Nanobody variants against an EthD domain-containing protein

The target is an EthD domain-containing protein from leotiomyceta: MSITLTFLYPNDADATHDLEYYKNFHMPLMQKHWAKYGLKRWTVSELLPNTDGSPVPYVFYGVIELESAEQLQAAFADAAGDEMANDVKNYTSVKPAVLVGKIVRDVQL

The starting nanobody, numbered sequentially along its chain: QVQLVETGGGLVQPGGSLRLSCAASGFDFKWYNMGWARQVPGKGLEWVSRITLYGFAAYQDSVKGRFTISRDNAKSTVYLQMNSLKPEDTAVYYCAKFEYDKNGYYVLWGQGTQVTVSS

A model of the two together, with the target as the first chain:
Amino acid sequence: MSITLTFLYPNDADATHDLEYYKNFHMPLMQKHWAKYGLKRWTVSELLPNTDGSPVPYVFYGVIELESAEQLQAAFADAAGDEMANDVKNYTSVKPAVLVGKIVRDVQL
Amino acid sequence: QVQLVETGGGLVQPGGSLRLSCAASGFDFKWYNMGWARQVPGKGLEWVSRITLYGFAAYQDSVKGRFTISRDNAKSTVYLQMNSLKPEDTAVYYCAKFEYDKNGYYVLWGQGTQVTVSS
């Protein structure tokens, strides 16, 4: 049963974020370390403007899909993943909001 | 200079509880994964628990459900709540800071705190 991790980078007035670094360096680094833990796919999305002109609550987000919760636990336990953790400050000044989800329906069109 | 100072160890009866604290200084605590390991008499050093910078915890199977790791970034402190203690939990418990830089991966250790579970 697949698990998703979603990392949402807040649109705070004083926050800085580097999307190019995130999508081109940090997420490939995640893939390098987490491929062995049932990594199925990942995406990075930049938020489109709200149609009413109000500020978006996040500037971009990443989604990581793993095969199981057991593999996620193993990934968090792996000391090699500390390289990923130490890299977060290189592309953002604030930590993301993190959502852990279970895929309850998955339809390939 | 990075320092990790463990407190909260002691003598406790089986089934009892202890809360270990690790006060950290000399680095920007909130950006680092932290953890606990223990040195059991007659055995090597073994990992007990890890907590990511995001607050996600992982545990070795023998402590899962009994131990809880947490962190307080405002106080630069890692905690290990140990419940339902057993004689086999007797060990020196070390706080760990996980580091990765241009020279590779290494772990910085505290001095340790003794936990003894005995009748």
């Amino acid at each position: 049963m697949s698990i998703t991790l979603t990392f949402l980078y807040p649109n705070d007035a004083d926050a800085t974020h580097d999307l190019e670094y995130y999508k081109n360096f940090h997420m490939p680094l995640m893939q390098k370390h987490w491929a062995k833990y049932g990594l199925k796919r990942w995406t990075v999305s930049e938020l489109l403007p709200n149609t009413d002109g109000s500020p978006v609550p996040y500037v971009f987000y990443g989604v990581i899909e793993l095969e199981s919760a057991e593999q996620l636990q193993a990934a968090f336990a792996d000391a090699a993943g500390d390289e990923m953790a130490n890299d977060v400050k290189n592309y953002t000044s604030v930590k993301p909001a993190v959502l852990v989800g279970k895929i309850v329906r998955d339809v390939q069109l | 200079q990075v320092q990790l100072v463990e407190t909260g160890g002691g003598l406790v009866q089986p089934g009892g509880s202890l809360r270990l604290s690790c006060a950290a200084s000399g680095f920007d605590f909130k950006w680092y994964n932290m953890g606990w390991a223990r040195q059991v008499p007659g055995k090597g050093l073994e990992w007990v628990s890890r907590i990511t910078l995001y607050g996600f915890a992982a545990y070795q199977d023998s402590v899962k459900g009994r131990f809880t790791i947490s962190r307080d970034n405002a106080k630069s402190t890692v905690y290990l709540q140990m419940n339902s203690l057993k004689p086999e939990d007797t060990a020196v418990y070390y706080c760990a800071k996980f580091e990765y830089d241009k020279n590779g991966y290494y772990v910085l250790w505290g001095q340790g705190t003794q936990v003894t579970v005995s009748s």

All structures and binding outcomes here are computed predictions, not measurements.

The first design changes the binder's Trp31 to Asp and Thr52 to Phe. Against the starting nanobody, our initial template, predicted binding is far weaker. In CDR1, Trp31 lies against the target's Val88, Lys89 and the loop from Thr92 to Lys95, while Thr52 in CDR2 rests on target Phe76. The variant cannot be placed reliably, so its contacts are unknown and neither change can be singled out.

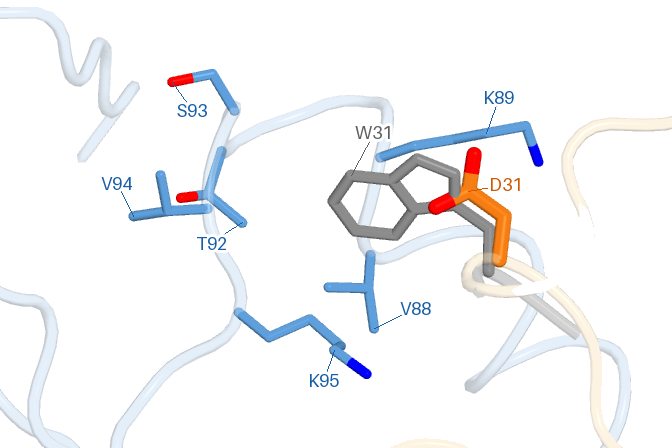
Trp31 to Asp, overlaid on the template's pose, with the old side chain gray, the new one orange, and target Val88, Lys89 and Thr92 to Lys95 blue. Only one of the repeated predictions is pictured each time, with dashes for its possible hydrogen bonds; some don't hold up in repeat predictions, and the text doesn't count them.

If Tyr105 in CDR3 is changed to Pro, binding is predicted to go up, and this design becomes the template. The tyrosine contacts target Ala79 and hydrogen-bonds to Asp82, whereas proline only grazes them. The contacts do not explain the gain, though proline may help by restricting the loop's backbone.

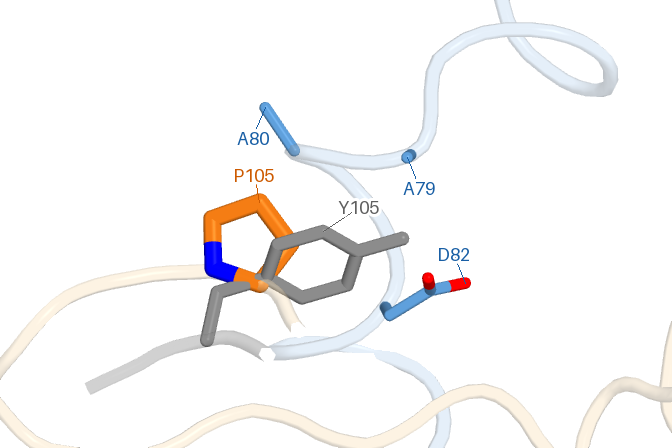
Tyr105 to Pro, with target Ala79, Ala80 and Asp82.

Trp31 to Ile, placed in the template, shifts modelled binding sharply downward. Isoleucine gives up the indole's packing and just brushes target Ala85, and the backbone of binder Leu53 loses its hydrogen bond to target Lys95. Hydrophobicity alone seems insufficient where a broad ring spans helix and loop.

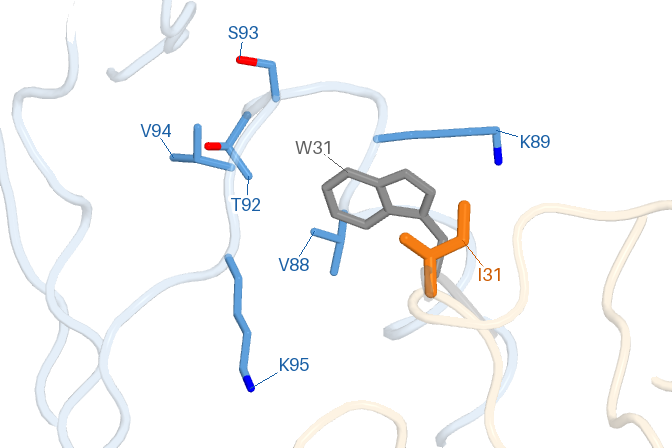
Trp31 to Ile, with target Val88, Lys89 and Thr92 to Lys95.

Two changes are made to the binder, Trp31 to Leu and Tyr100 to Arg, and the predicted outcome is a steep decline. Along with the indole goes a tyrosine that, in this template, lies against target Asp82 and hydrogen-bonds to Glu83. Arginine might seem suited to those acids, but there is no dependable pose to show whether it reaches them.

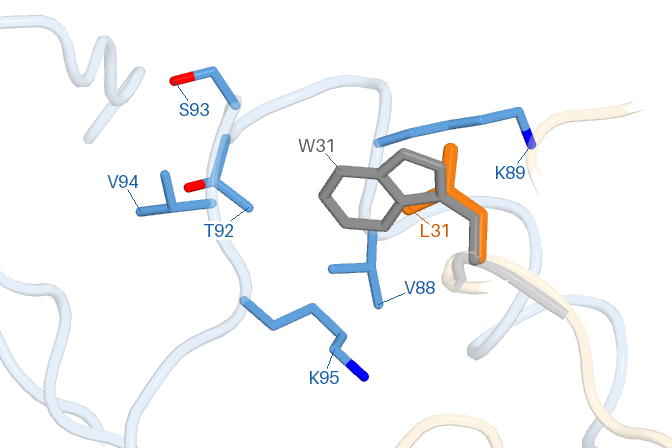
Trp31 to Leu, overlaid on the template's pose, with target Val88, Lys89 and Thr92 to Lys95.

Lys30 to Ala with Phe98 to His, set against the template, has the advantage in predicted binding, and both changes are carried forward. Lys30 hardly meets target Lys95, whereas Ala30 hydrogen-bonds to it through the binder's backbone. His98 sits against target Asp82 as the phenylalanine does, and a polar ring may be a better neighbour for a carboxylate. Either change could be responsible.

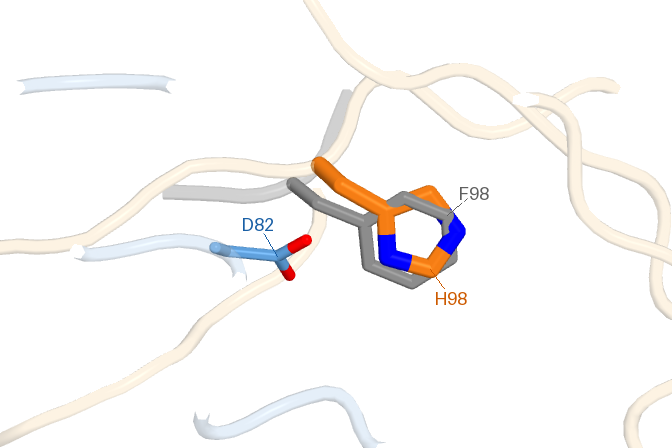
Phe98 to His, with target Asp82.

If Arg50 to Tyr and Glu99 to Tyr are applied, binding is expected to go down. Tyr50 contacts target Phe76 and hydrogen-bonds to Asp82, but lacks arginine's salt bridge to that acid and its bond to the Phe76 backbone. Binder position 99 stays peripheral, so the lost positive charge is the likelier cause.

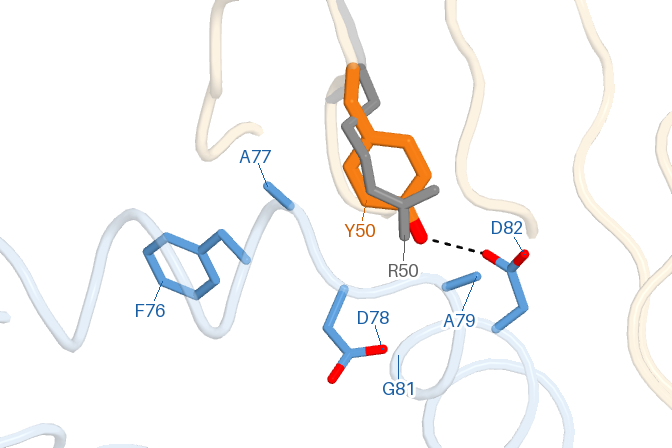
Arg50 to Tyr, with target Phe76 to Ala79, Gly81 and Asp82.

Glu99 to Arg and Tyr100 to His, introduced together, shift predicted binding unfavorably. Position 99 merely trades a glancing contact with target Asp82 for one with Asn86. His100 still meets target Glu83 but lacks tyrosine's hydrogen bond to it and packing against Asp82, perhaps because its reach is shorter.

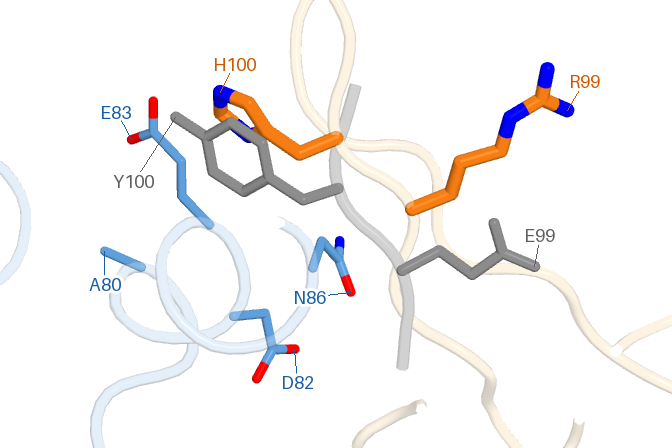
Glu99 to Arg and Tyr100 to His, with target Ala80, Asp82, Glu83 and Asn86.

One change is made in CDR2, Ala58 to Val, and the computed outcome is an improvement. Valine keeps alanine's contacts with target Phe76 and Ala77 and extends to Gln73. Its extra methyl groups plausibly fill space along this helix face. Val58 joins the template.

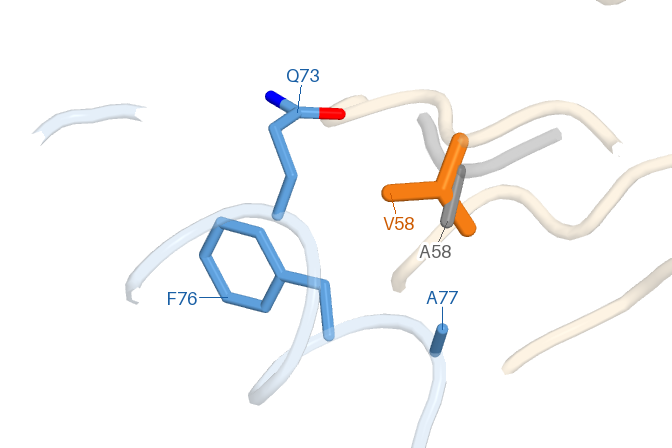
Ala58 to Val, with target Gln73, Phe76 and Ala77.

When His98 to Arg with Tyr100 to His is compared with the template, predicted binding favors the template. Arg98 gains a salt bridge to target Asp82, but binder Arg50 loses its own, suggesting that the arginines compete. His100 again lacks the hydrogen bond to target Glu83, so either change may contribute.

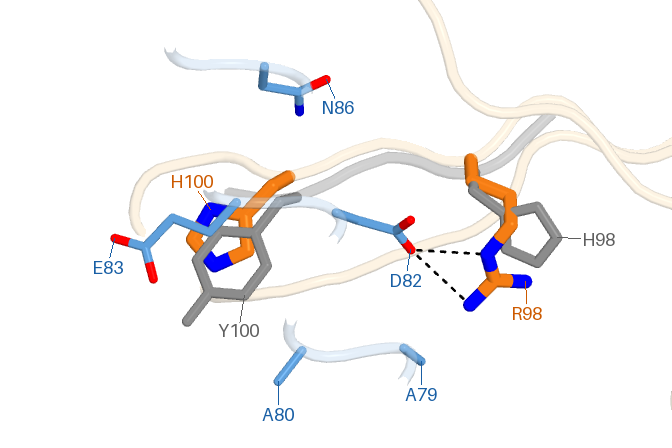
His98 to Arg and Tyr100 to His, with target Ala79, Ala80, Asp82, Glu83 and Asn86.

If the binder's Arg50 is changed to Lys, predicted binding stays about flat, and the template keeps arginine. Lysine gives up packing against target Ala77 but preserves both the Asp82 salt bridge and the bond to the Phe76 backbone. A long, positively charged donor appears to be what matters.

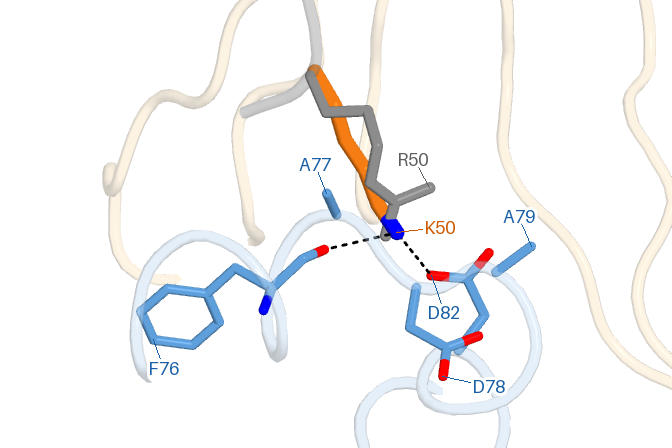
Arg50 to Lys, with target Phe76 to Ala79 and Asp82.

Thr52 to Ser, placed in the template, leaves modelled binding about where it was and is not kept. Both side chains rest on target Phe76, so threonine's methyl group looks dispensable, even though binder His98 loses its packing against target Asp82.

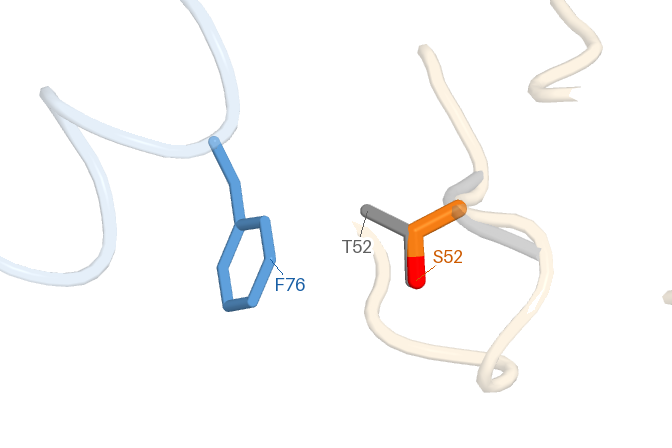
Thr52 to Ser, with target Phe76.

The binder receives Trp31 to His and Arg50 to Leu, and the outcome is a large predicted decline. His31 only skims target Ala85, and binder Ala30 and Leu53 lose their backbone bonds to target Lys95. Leu50 scarcely reaches target Phe76 and has no charge to offer Asp82. Two patches are disrupted at once, and their costs cannot be separated.

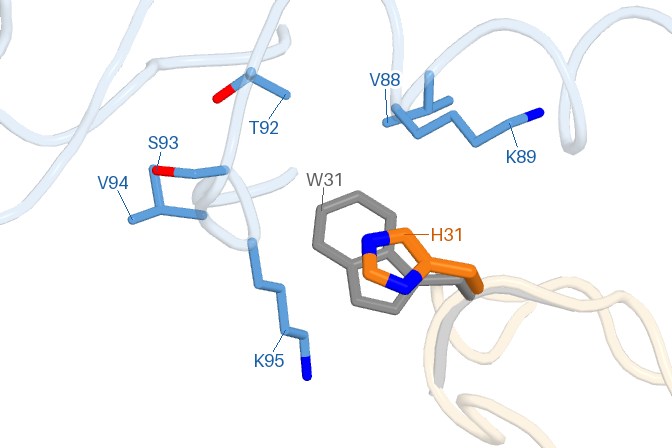
Trp31 to His, with target Val88, Lys89 and Thr92 to Lys95.

Ala57 to Ser versus the template is roughly a tie in predicted binding, and alanine stays. Either residue makes only marginal contact with target Gln73, so the added hydroxyl apparently finds little to do.

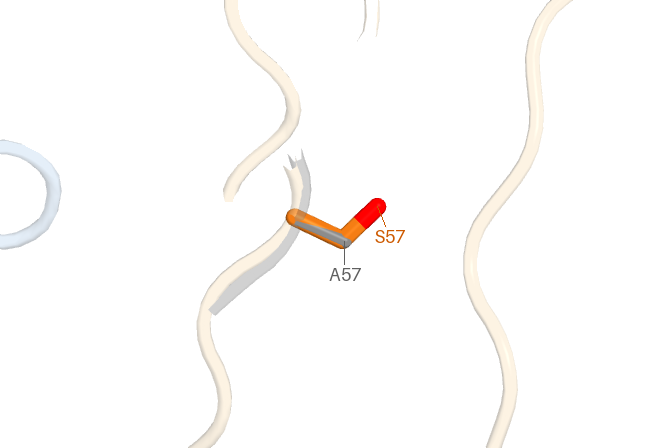
Ala57 to Ser, with no target residue near enough to draw.

If Asn33 to Arg is applied in CDR1, binding is predicted to fall a long way. Asparagine hydrogen-bonds to target Asp82. Arginine instead forms a salt bridge there and bonds to the target's Phe76 backbone, while binder Arg50 loses those same interactions. The longer side chain seems to displace its neighbour, spoiling an arrangement in which both engage the acid.

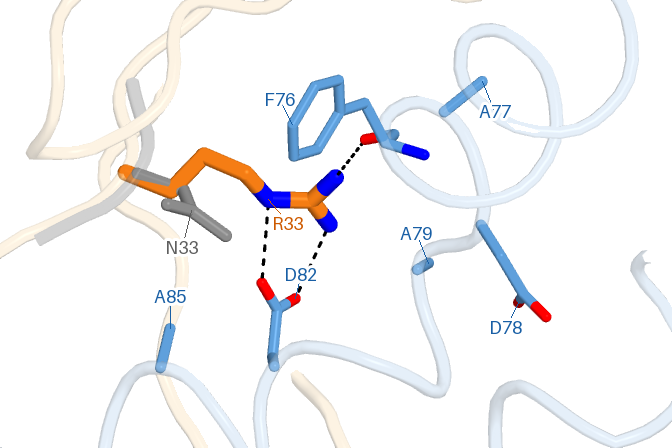
Asn33 to Arg, with target Phe76 to Ala79, Asp82 and Ala85.

Ala30 to Lys and Trp31 to Gly, put into the template, move computed binding downward. Lys30 has no stable target contact, Gly31 only grazes target Ala85, and the backbone bonds from binder positions 30 and 53 to target Lys95 disappear. As with isoleucine and histidine, this suggests that the indole helps hold the neighbouring backbone against the target.

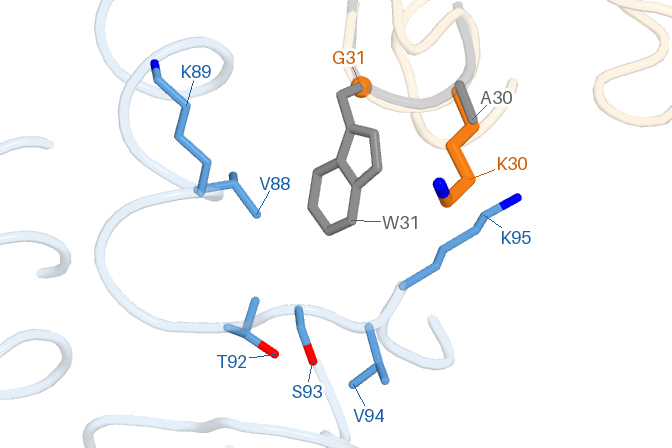
Ala30 to Lys and Trp31 to Gly, with target Val88, Lys89 and Thr92 to Lys95.

A single change is made, Ala30 to Asp, and predicted binding is essentially unchanged, so the template stands. The hydrogen bond to target Lys95 survives, as suits a bond made by the binder's backbone, and the negative charge brings no evident benefit.

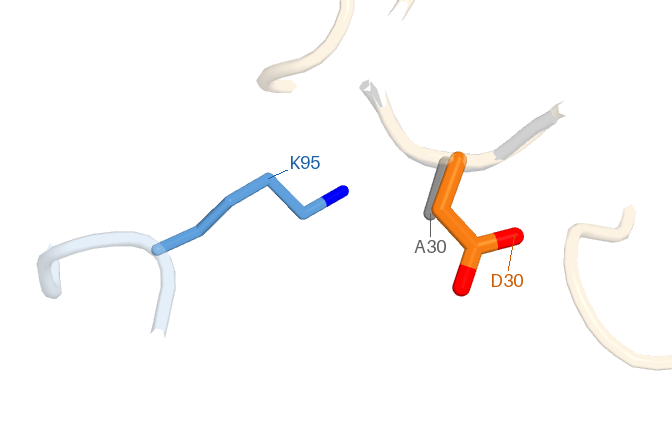
Ala30 to Asp, with target Lys95.

Tyr32 to Trp with Phe56 to Val comes out about even with the template in predicted binding, and neither is adopted. Either ring at position 32 only brushes target Asn86 and Lys89. Val56 retains target Phe76 but loses the strand residues Val98 and Val100. New hydrogen bonds to target Gln73, from the binder's Lys64 and Tyr59 backbone, may compensate.

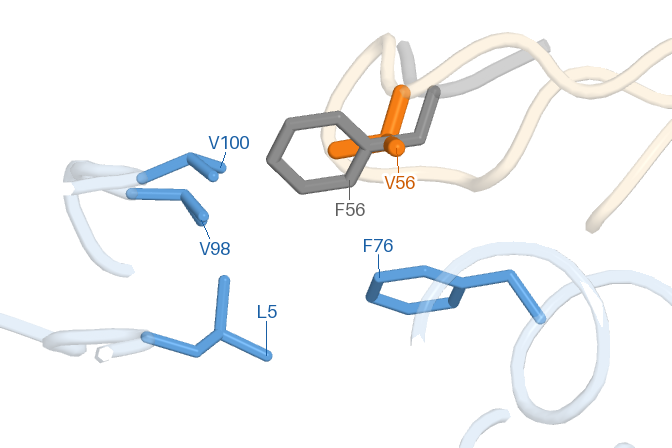
Phe56 to Val, with target Leu5, Phe76, Val98 and Val100.

The best design overall carries Lys30 to Ala, Ala58 to Val, Phe98 to His and Tyr105 to Pro. Its interface is confidently modelled, and it is predicted to bind far better than the start.

Its sequence is: QVQLVETGGGLVQPGGSLRLSCAASGFDFAWYNMGWARQVPGKGLEWVSRITLYGFAVYQDSVKGRFTISRDNAKSTVYLQMNSLKPEDTAVYYCAKHEYDKNGPYVLWGQGTQVTVSS

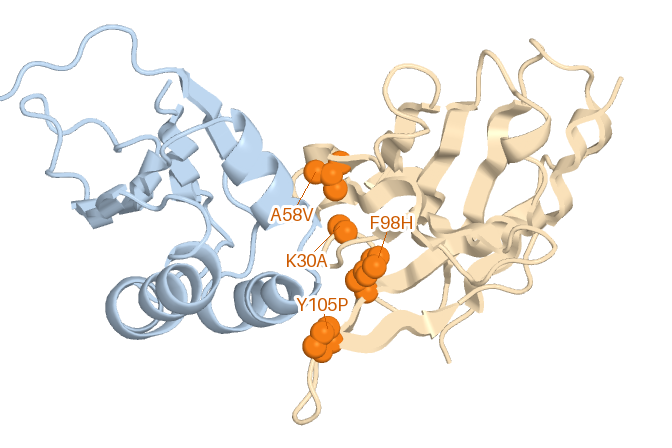
The whole final complex, with the target pale blue, the binder pale orange and side chains that differ from the start as orange spheres.

The predictions favor a binder with tryptophan at position 31, spread across target Val88, Lys89 and the following loop, with backbone bonds from positions 30 and 53 to target Lys95. Around target Asp82 and Glu83, they favor the binder's small, polar Asn33, arginine or lysine at 50, and probably Tyr100. Proline is preferred to tyrosine at 105, while Ala30 and His98 are supported as a pair.

On the hydrophobic side, binder Leu53, Tyr54 and Phe56 cover target Phe7, Phe76, Val88, Pro96 and Val98, although the first two are untested and valine can replace the third alongside Trp32. Valine suits binder position 58 better than alanine, and positions 52 and 57 tolerate serine. The predictions argue against shrinking the binder's Trp31, removing the positive charge at 50, or adding an arginine at 33 or 98 that competes for the target's Asp82.